# A nanobody against a bacterial acetyltransferase

The nanobody covers a patch of this bacterial acetyltransferase made of one helical face, the loop that follows it and the neighbouring strands. All structures and binding outcomes here are computational estimates, and none has been measured.

Target sequence: MGPGAIVTVMKLVGTRPIHTDRLVLRRWSVDDAQQMYDNLASDTEATRFVTWPPHPNVDATRLLLTGWVRGYDDPATFNWAVWLDEVIIGQIAVVDVDTRVNLAELGYCLGKRWWNHGYATETVKAVMSYLLDTAQVNKVEARHDPANIASGRVMENAGMVIEGLRRACVMDSCGPRDSQYHGLLRSEWRGQQADD

Starting nanobody: QVQLQESGGGLVQAGGSLRLSCTASGRTSSIYDMGWFRQAPGKEREFVATVSRTGAIIDYADSVKGRFTISRDNAKNTVYLQMNSLKPEDTAVYYCAANSLYYGTVAEFYQYWGQGTQVTVSS

Folding the sequences together gives this model.
């Protein structure tokens, strides 16, 4: 390493509460099961892009949350419930971490009733700021199906840069599918903060 | 795009020991927890043990506590199950499983599965 080089090391700060203009991002609790089920987990469309399957009943949701709550004992867990006032409207989490390059990949979903209100962009911006500033990751990335134009706009509006289409890089029930990637470096994020 | 490959199964006499290994390949950075499940003929797949990415969370099924030890080597993308004081009831196919978040003991929430390795404990 040459003179003057700065090395950023990811800090394992876990899931801390985040407040935005309209939203509160906080840890899941087992008591959230009914709202999560009603607003997110029971709907195939709402769960298309999450890492967990749609739930057949609220008991499945409660079992999942029991595991997630235990998961907070590990400081590498980044997993938030998204609250609008007294209502859970979504989830955002780190779904992939590459510690060699200090990169975190976000996954998020909101219930269909809360789409098109800017809530997704607000959520993604808040978690990117937390990861880039507090956790000091070098890069945040997210991906979406190329046909999902709305997700692409969310990522761009949150300040992410289009990075490219990766062909046949994810598997679904119909075979390999393409994925569109967006990312933001910590240095780029600092430049954006100057415009706020 | 994670593949899991188990090894180390076999035939052992009651009271004996075996060590299972499971190596992950592919997009291994997406793996958060790794663990073991088992399935005896005619029975449902049951939880054995899990360990989180940092090792901060380790869980065991009650039936194996004190006899089995799970450990993880992230440099090798490998999880191990040391099985001591083996009983005929431990006879099963042992499956490695992995996920991107901690899901605990519920098999149906795990995303990635190995093909299994047979453990047979003779009396």
């Amino acid at each position: 390493m040459g003179p003057g080089a700065i090395v950023t090391v990811m800090k394992l700060v876990g899931t801390r509460p985040i407040h935005t203009d309209r939203l509160v991002l906080r840890r899941w609790s087992v008591d959230d099961a009914q709202q999560m089920y009603d607003n997110l987990a029971s709907d195939t469309e709402a769960t298309r892009f999450v890492t967990w399957p749609p739930h057949p009943n609220v008991d499945a949701t409660r079992l999942l949350l029991t595991g997630w709550v235990r998961g907070y004992d590990d400081p590498a867990t980044f997993n938030w419930a998204v609250w609008l006032d007294e209502v859970i409207i979504g989830q955002i989490a780190v779904v992939d971490v590459d510690t060699r390059v200090n990169l975190a990949e976000l996954g998020y979903c909101l219930g269909k009733r809360w789409w098109n209100h800017g809530y997704a962009t607000e959520t993604v911006k808040a978690v990117m700021s937390y990861l880039l500033d507090t956790a000091q990751v070098n890069k945040v990335e997210a991906r979406h199906d190329p046909a999902n134009i709305a997700s692409g706009r969310v990522m761009e509006n949150a300040g992410m840069v289009i990075e490219g289409l990766r062909r046949a890089c994810v598997m679904d029930s119909c075979g390999p599918r393409d994925s569109q990637y967006h990312g933001l470096l910590r240095s780029e994020w600092r430049g954006q903060q100057a415009d706020d | 795009q994670v593949q899991l490959q188990e090894s180390g199964g076999g035939l052992v006499q009651a009271g004996g020991s075996l060590r299972l290994s499971c190596t992950a390949s592919g997009r291994t950075s997406s793996i958060y927890d790794m663990g073991w499940f088992r399935q005896a003929p005619g029975k449902e797949r049951e939880f054995v043990a899990t360990v989180s990415r940092t090792g901060a969370i380790i869980d065991y099924a009650d039936s194996v506590k004190g006899r089995f030890t799970i450990s993880r080597d992230n440099a090798k993308n490998t999880v191990y199950l040391q099985m001591n004081s083996l009983k005929p009831e431990d006879t099963a196919v042992y499956y490695c499983a992995a996920n991107s978040l901690y899901y605990g003991t519920v098999a149906e929430f795990y995303q990635y599965w190995g093909q299994g390795t047979q453990v047979t404990v003779s009396s």

Numbering is sequential along each chain rather than by an antibody scheme. At the start, the binder's CDR3 lies along the target helix bearing Leu63, Leu64 and Trp68. CDR2 meets the target's Arg70 and loop residue Asp74, while CDR1 reaches its strand residue Asp96. Each round makes one change to the running best.

## CDR2 beside the acidic loop

Upon Ser52Asp, the complex is predicted to form far less readily. The binder's Ser52 hydrogen-bonds to target Asp74, and with aspartate there is no reliable docking. Replacing a hydroxyl with a carboxylate probably sets like charges against each other.

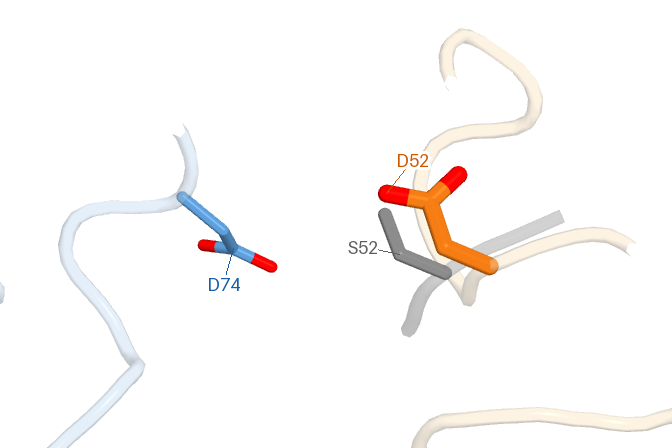
Ser52Asp beside target Asp74, with the old side chain gray, the new one orange and target residues blue. In every panel, a dashed line is a polar contact in that particular model; the description keeps to bonds found in a majority of the models.

For predicted binding, Ile58Thr is beneficial, and it is carried forward. Either side chain only grazes target Arg70. Elsewhere, the binder's Ser52 gains packing against target Asp74 and its Tyr103 against Arg70, while its Tyr32 lets go of Asp74 and Ala76. The benefit may be indirect, as the local contacts do not explain it.

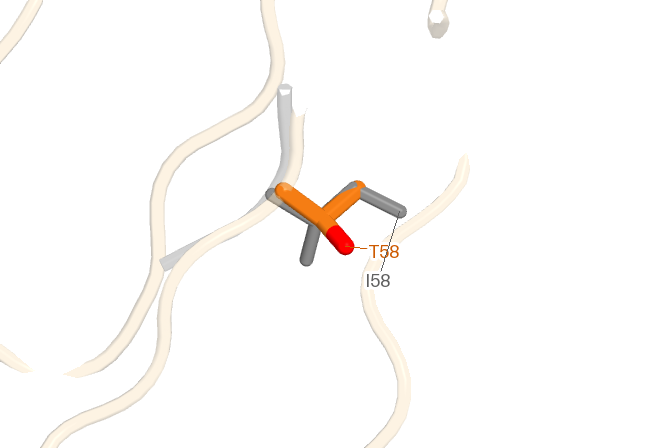
Ile58Thr, with no target residue near enough to be drawn.

## CDR3 along the helix

Phe109Met is classed as strongly affinity-reducing in the prediction. The binder's phenylalanine rests on target Pro53, Leu63 and Leu64, whereas the methionine variant finds no convincing pose. Being nonpolar is apparently not enough; the broad, rigid ring may be what fits.

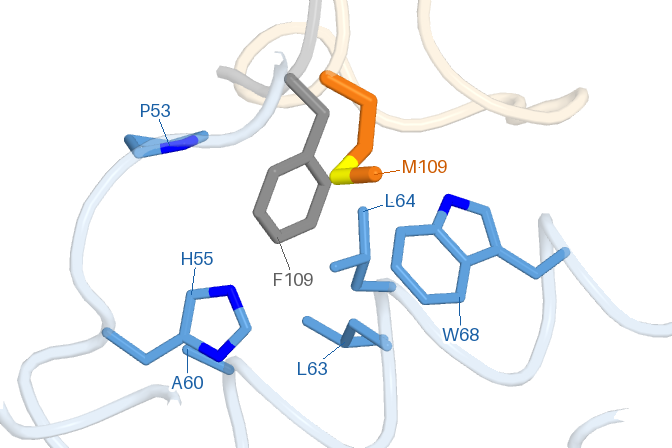
Phe109Met laid onto the earlier pose, near target Pro53, Leu63 and Leu64.

Computationally, the binder carrying Leu101Gln binds less favorably than the running best. In this CDR3 position, leucine packs against target Ala93, while glutamine hydrogen-bonds to target Thr51. The new bond seemingly does not pay for the lost packing.

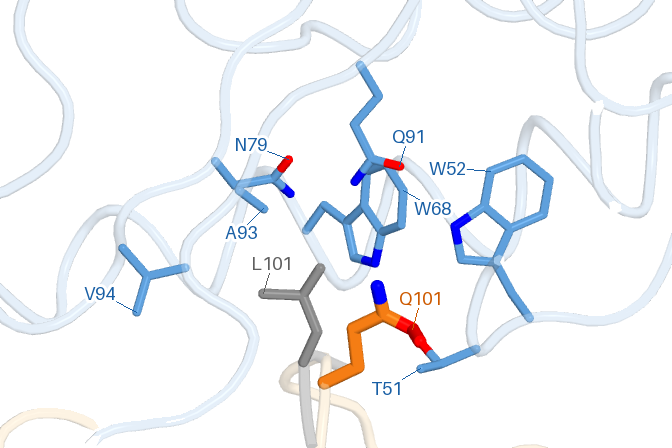
Leu101Gln among target Thr51, Trp68 and Ala93.

What Tyr102Arg does to predicted binding is reduce it sharply. The binder's tyrosine lies against target Leu64, and the arginine variant has no dependable pose. A flexible, charged chain is probably a poor substitute for a ring on this nonpolar surface.

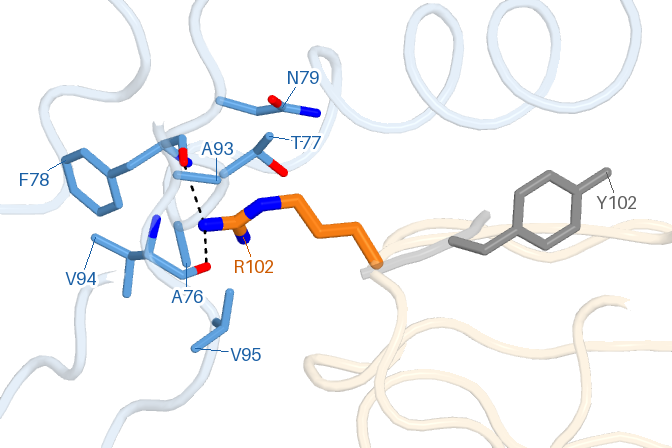
Tyr102Arg with target Ala76, Phe78 and Val94.

## Around Asp74 and Arg70

The modelled interaction of the Thr54His variant loses a great deal of strength. The binder's Thr54 packs against target Asp74 and hydrogen-bonds to it through both backbone and hydroxyl. Histidine yields no trustworthy complex, perhaps because its ring cannot reproduce that compact geometry.

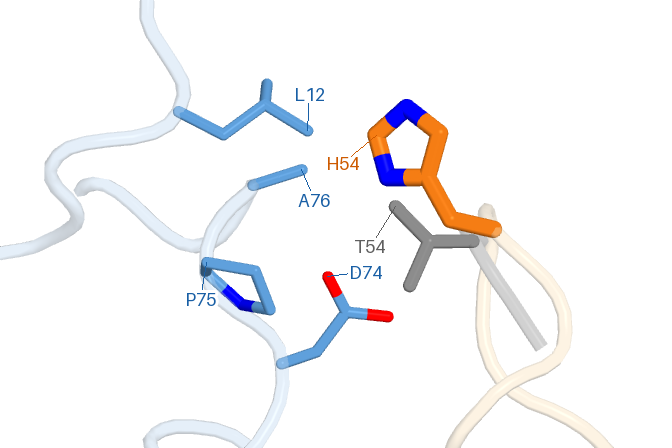
Thr54His laid onto the earlier pose, near target Asp74, Pro75 and Ala76.

Upon Ser52Gly, the predicted complex forms much less readily, with no well-defined pose. Glycine removes the binder side chain that bonds to and packs against target Asp74. Since it adds no charge, repulsion cannot be the whole story here: the serine itself seems to matter.

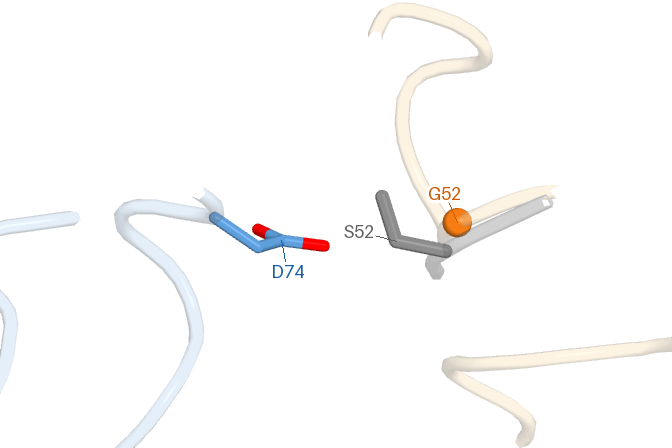
Ser52Gly beside target Asp74.

For computed binding, Tyr103Ala is very harmful. This CDR3 tyrosine leans on target Arg70, and alanine keeps no steady contact. The binder's Tyr32, Leu101 and Tyr102 pick up packing on target Asp74, Trp68 and Gly67 respectively, apparently without replacing what the ring supplied.

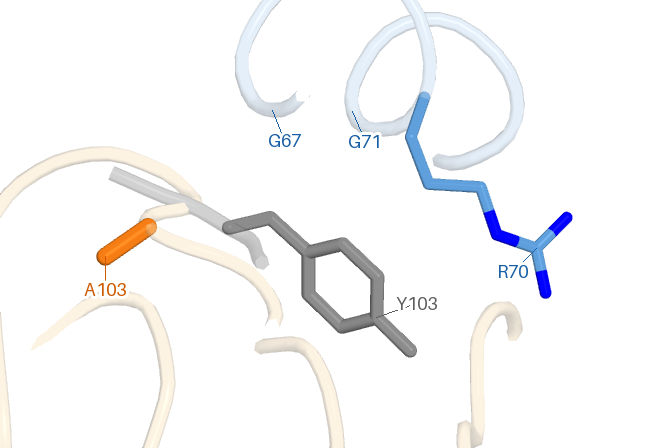
Tyr103Ala opposite target Gly67, Arg70 and Gly71.

Ile57Val is predicted to be affinity-enhancing and joins Ile58Thr in the running best. Valine keeps this CDR2 position packed against target Arg70, Asp73 and Asp74 but gives up Gly71, and the binder's Arg53 gains contact with target Ala76. Trimming a methyl group may let the loop seat more comfortably.

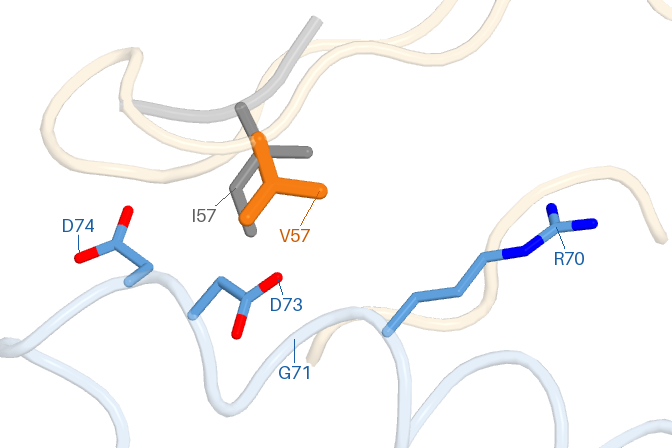
Ile57Val against target Arg70, Gly71, Asp73 and Asp74.

## Near Trp68, Ala76 and the strands

Computationally, the binder carrying Leu101Glu compares very unfavorably with the running best. Leucine now packs on target Trp68, whereas glutamate merely brushes Thr51, Trp52 and Leu64. The binder's Tyr102 gains a hydrogen bond to the backbone of target Val94, and its Arg53 loses Ala76. A carboxylate in these largely nonpolar surroundings probably sheds water without finding a partner.

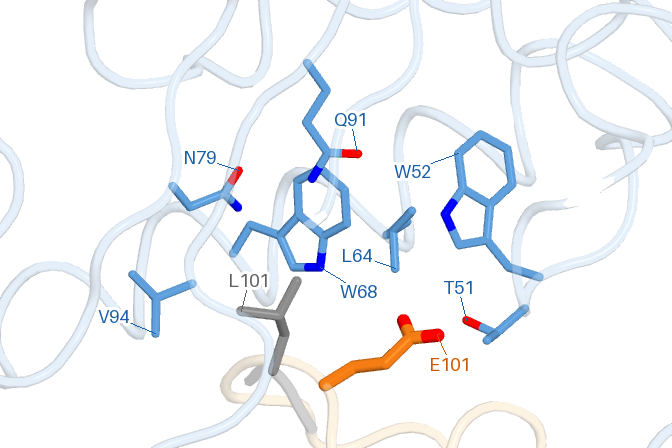
Leu101Glu among target Thr51, Trp52, Leu64 and Trp68.

What Arg53Phe does to predicted binding is essentially nothing, and arginine stays. This CDR2 residue keeps its backbone hydrogen bond to target Asp74, which suggests that the main chain matters most. Its packing on Ala76 disappears, as does a backbone bond between binder Ser29 and target Val97, at no evident cost.

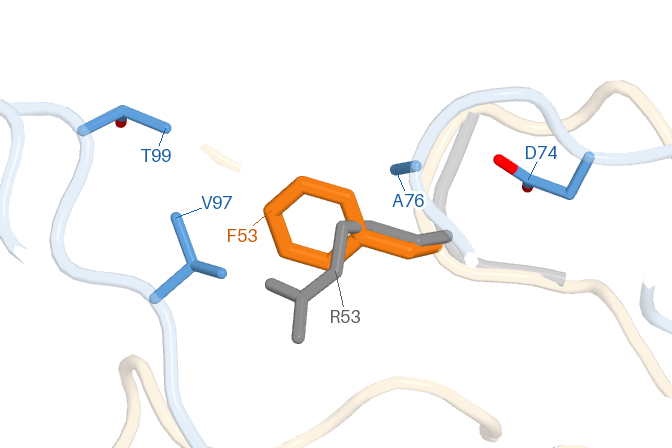
Arg53Phe near target Asp74, Ala76 and Val97.

The predicted interaction of the Tyr102Lys variant is far weaker than that of the running best. Here the binder's tyrosine covers target Gly67, Arg70 and Gly71 and makes a backbone-to-backbone hydrogen bond with Trp68. Lysine, like arginine, gives no credible pose. Lost ring packing and positive charge near Arg70 could both contribute.

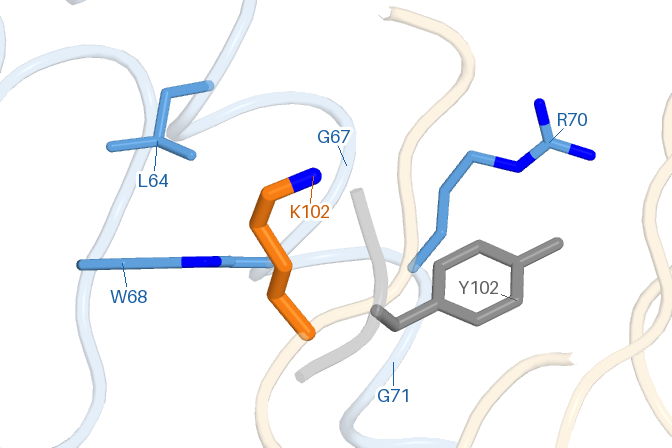
Tyr102Lys beside target Gly67, Trp68, Arg70 and Gly71.

Upon Ser30Ile, the complex is expected to form about as readily, and the change is not kept. This CDR1 serine hardly reaches target Val95 and Asp96, while isoleucine packs against Asp96. A hydrocarbon probably gains little from touching an acidic residue.

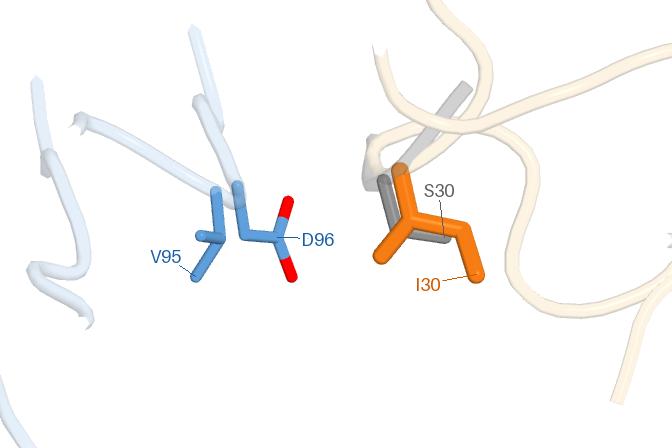
Ser30Ile next to target Val95 and Asp96.

## The helix and its adjoining loop

For modelled binding, Phe109Arg is severely harmful. The binder's ring covers target Leu63 and Leu64, and arginine leaves the docking unresolved. Together with the methionine result, this suggests that the leucines favor an aromatic partner over a flexible chain, charged or not.

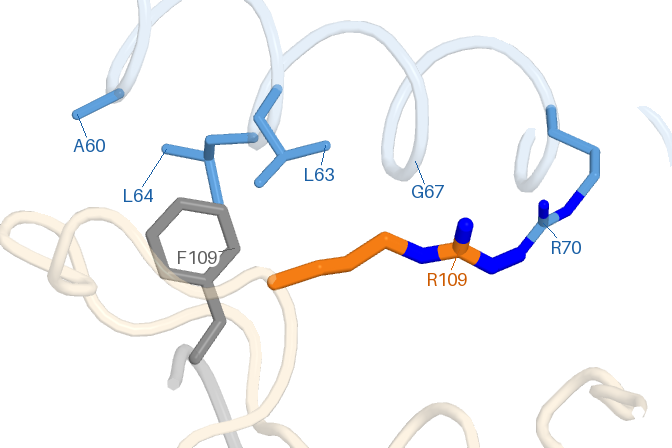
Phe109Arg near target Ala60, Leu63 and Leu64.

Leu101Asn is computed to enhance affinity and enters the running best. Leucine's packing on target Trp68 gives way to a hydrogen bond from the binder's backbone to that residue. Binder Ile31 and Tyr102 gain packing on target Val97 and Leu64, while binder Ser29 loses its backbone bond to Val97 and Tyr32 leaves Thr77. Since glutamine and glutamate both fared worse than leucine, polarity alone is no explanation; the shorter, neutral amide may let CDR3 settle differently.

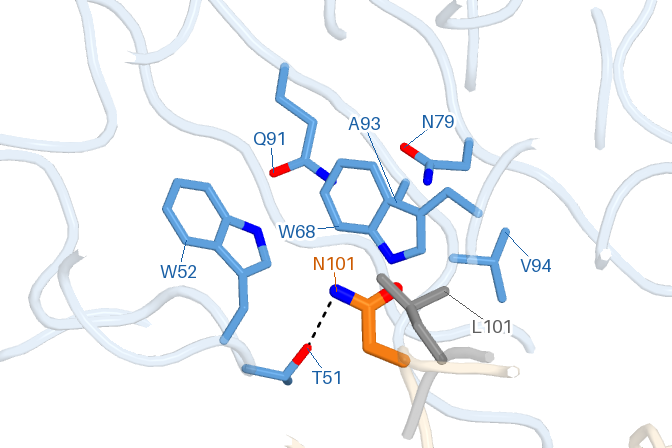
Leu101Asn among target Thr51, Trp52, Trp68 and Ala93.

Computationally, the binder carrying Ser52Pro binds far less favorably, with no secure pose. Proline lacks the hydroxyl that bonds to target Asp74 and may also distort CDR2. Loss of that hydroxyl is what it shares with aspartate and glycine.

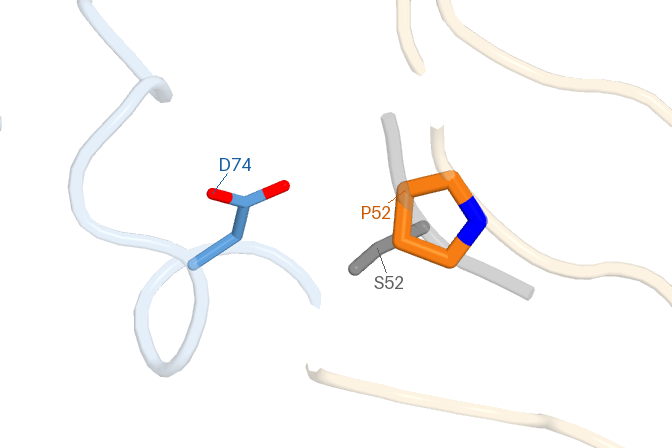
Ser52Pro beside target Asp74.

What Tyr103Ala does to the updated running best is greatly reduce its predicted binding. Tyrosine packs on target Arg70 and Gly71, and alanine again holds no lasting contact. The binder also loses the Ile31, Asn101 and Tyr102 contacts gained with Leu101Asn, although its Tyr32 regains target Thr77 and its Tyr102 meets Gly67. The ring may help position the rest of CDR3.

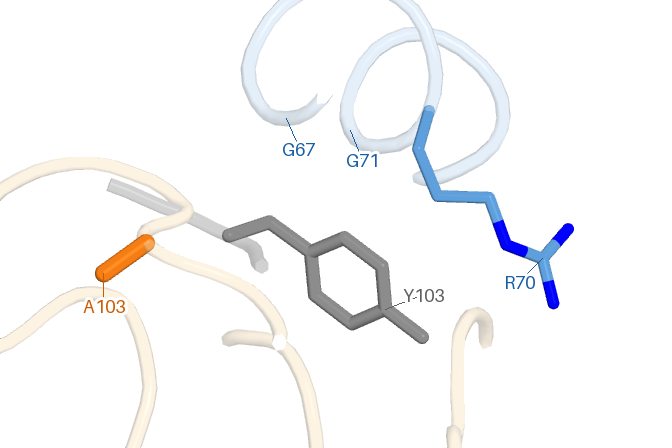
Tyr103Ala in the Asn101 design, opposite target Gly67, Arg70 and Gly71.

## The whole interface

The best design overall is Ile57Val/Ile58Thr/Leu101Asn. It is predicted to bind far better than the starting nanobody, with a confidently modelled interface.

Final nanobody: QVQLQESGGGLVQAGGSLRLSCTASGRTSSIYDMGWFRQAPGKEREFVATVSRTGAVTDYADSVKGRFTISRDNAKNTVYLQMNSLKPEDTAVYYCAANSNYYGTVAEFYQYWGQGTQVTVSS

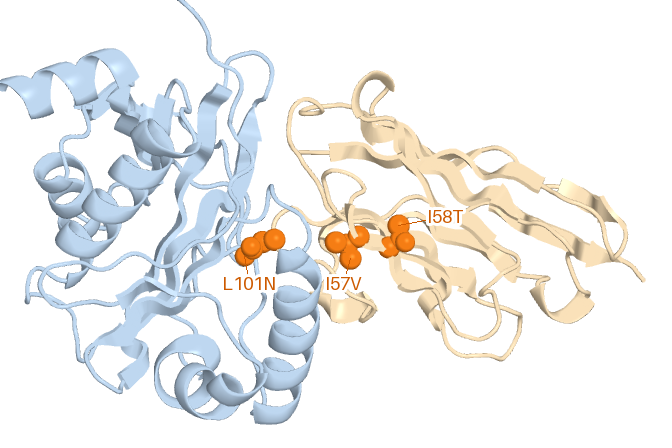
The final complex, with the target pale blue, the binder pale orange and the changed side chains as orange spheres.

The predictions favor a binder that surrounds target Asp74 with small hydroxyl side chains, Ser52 and Thr54, backed by main-chain hydrogen bonds from positions 53 and 54. Beside them they prefer valine at 57 and threonine at 58, whose backbone bonds to target Arg70 in the final model. Salt bridges from binder Asp59 to Arg70 and from binder Arg27 to Asp96 are present at both start and finish, though neither was tested.

Along the target helix, the predictions favor aromatic rings: binder Phe109 on Leu63 and Leu64, Tyr102 on Leu64, and Tyr103 on Arg70 and Gly71. Binder position 101, next to target Trp68, does best with a short, neutral amide, while positions 30 and 53 tolerate the hydrophobic replacements tried. The changes to avoid are removing the hydroxyls at 52 or 54, swapping the CDR3 rings for small or flexible side chains, putting glutamine at 101, and introducing charge at 52, 101, 102 or 109.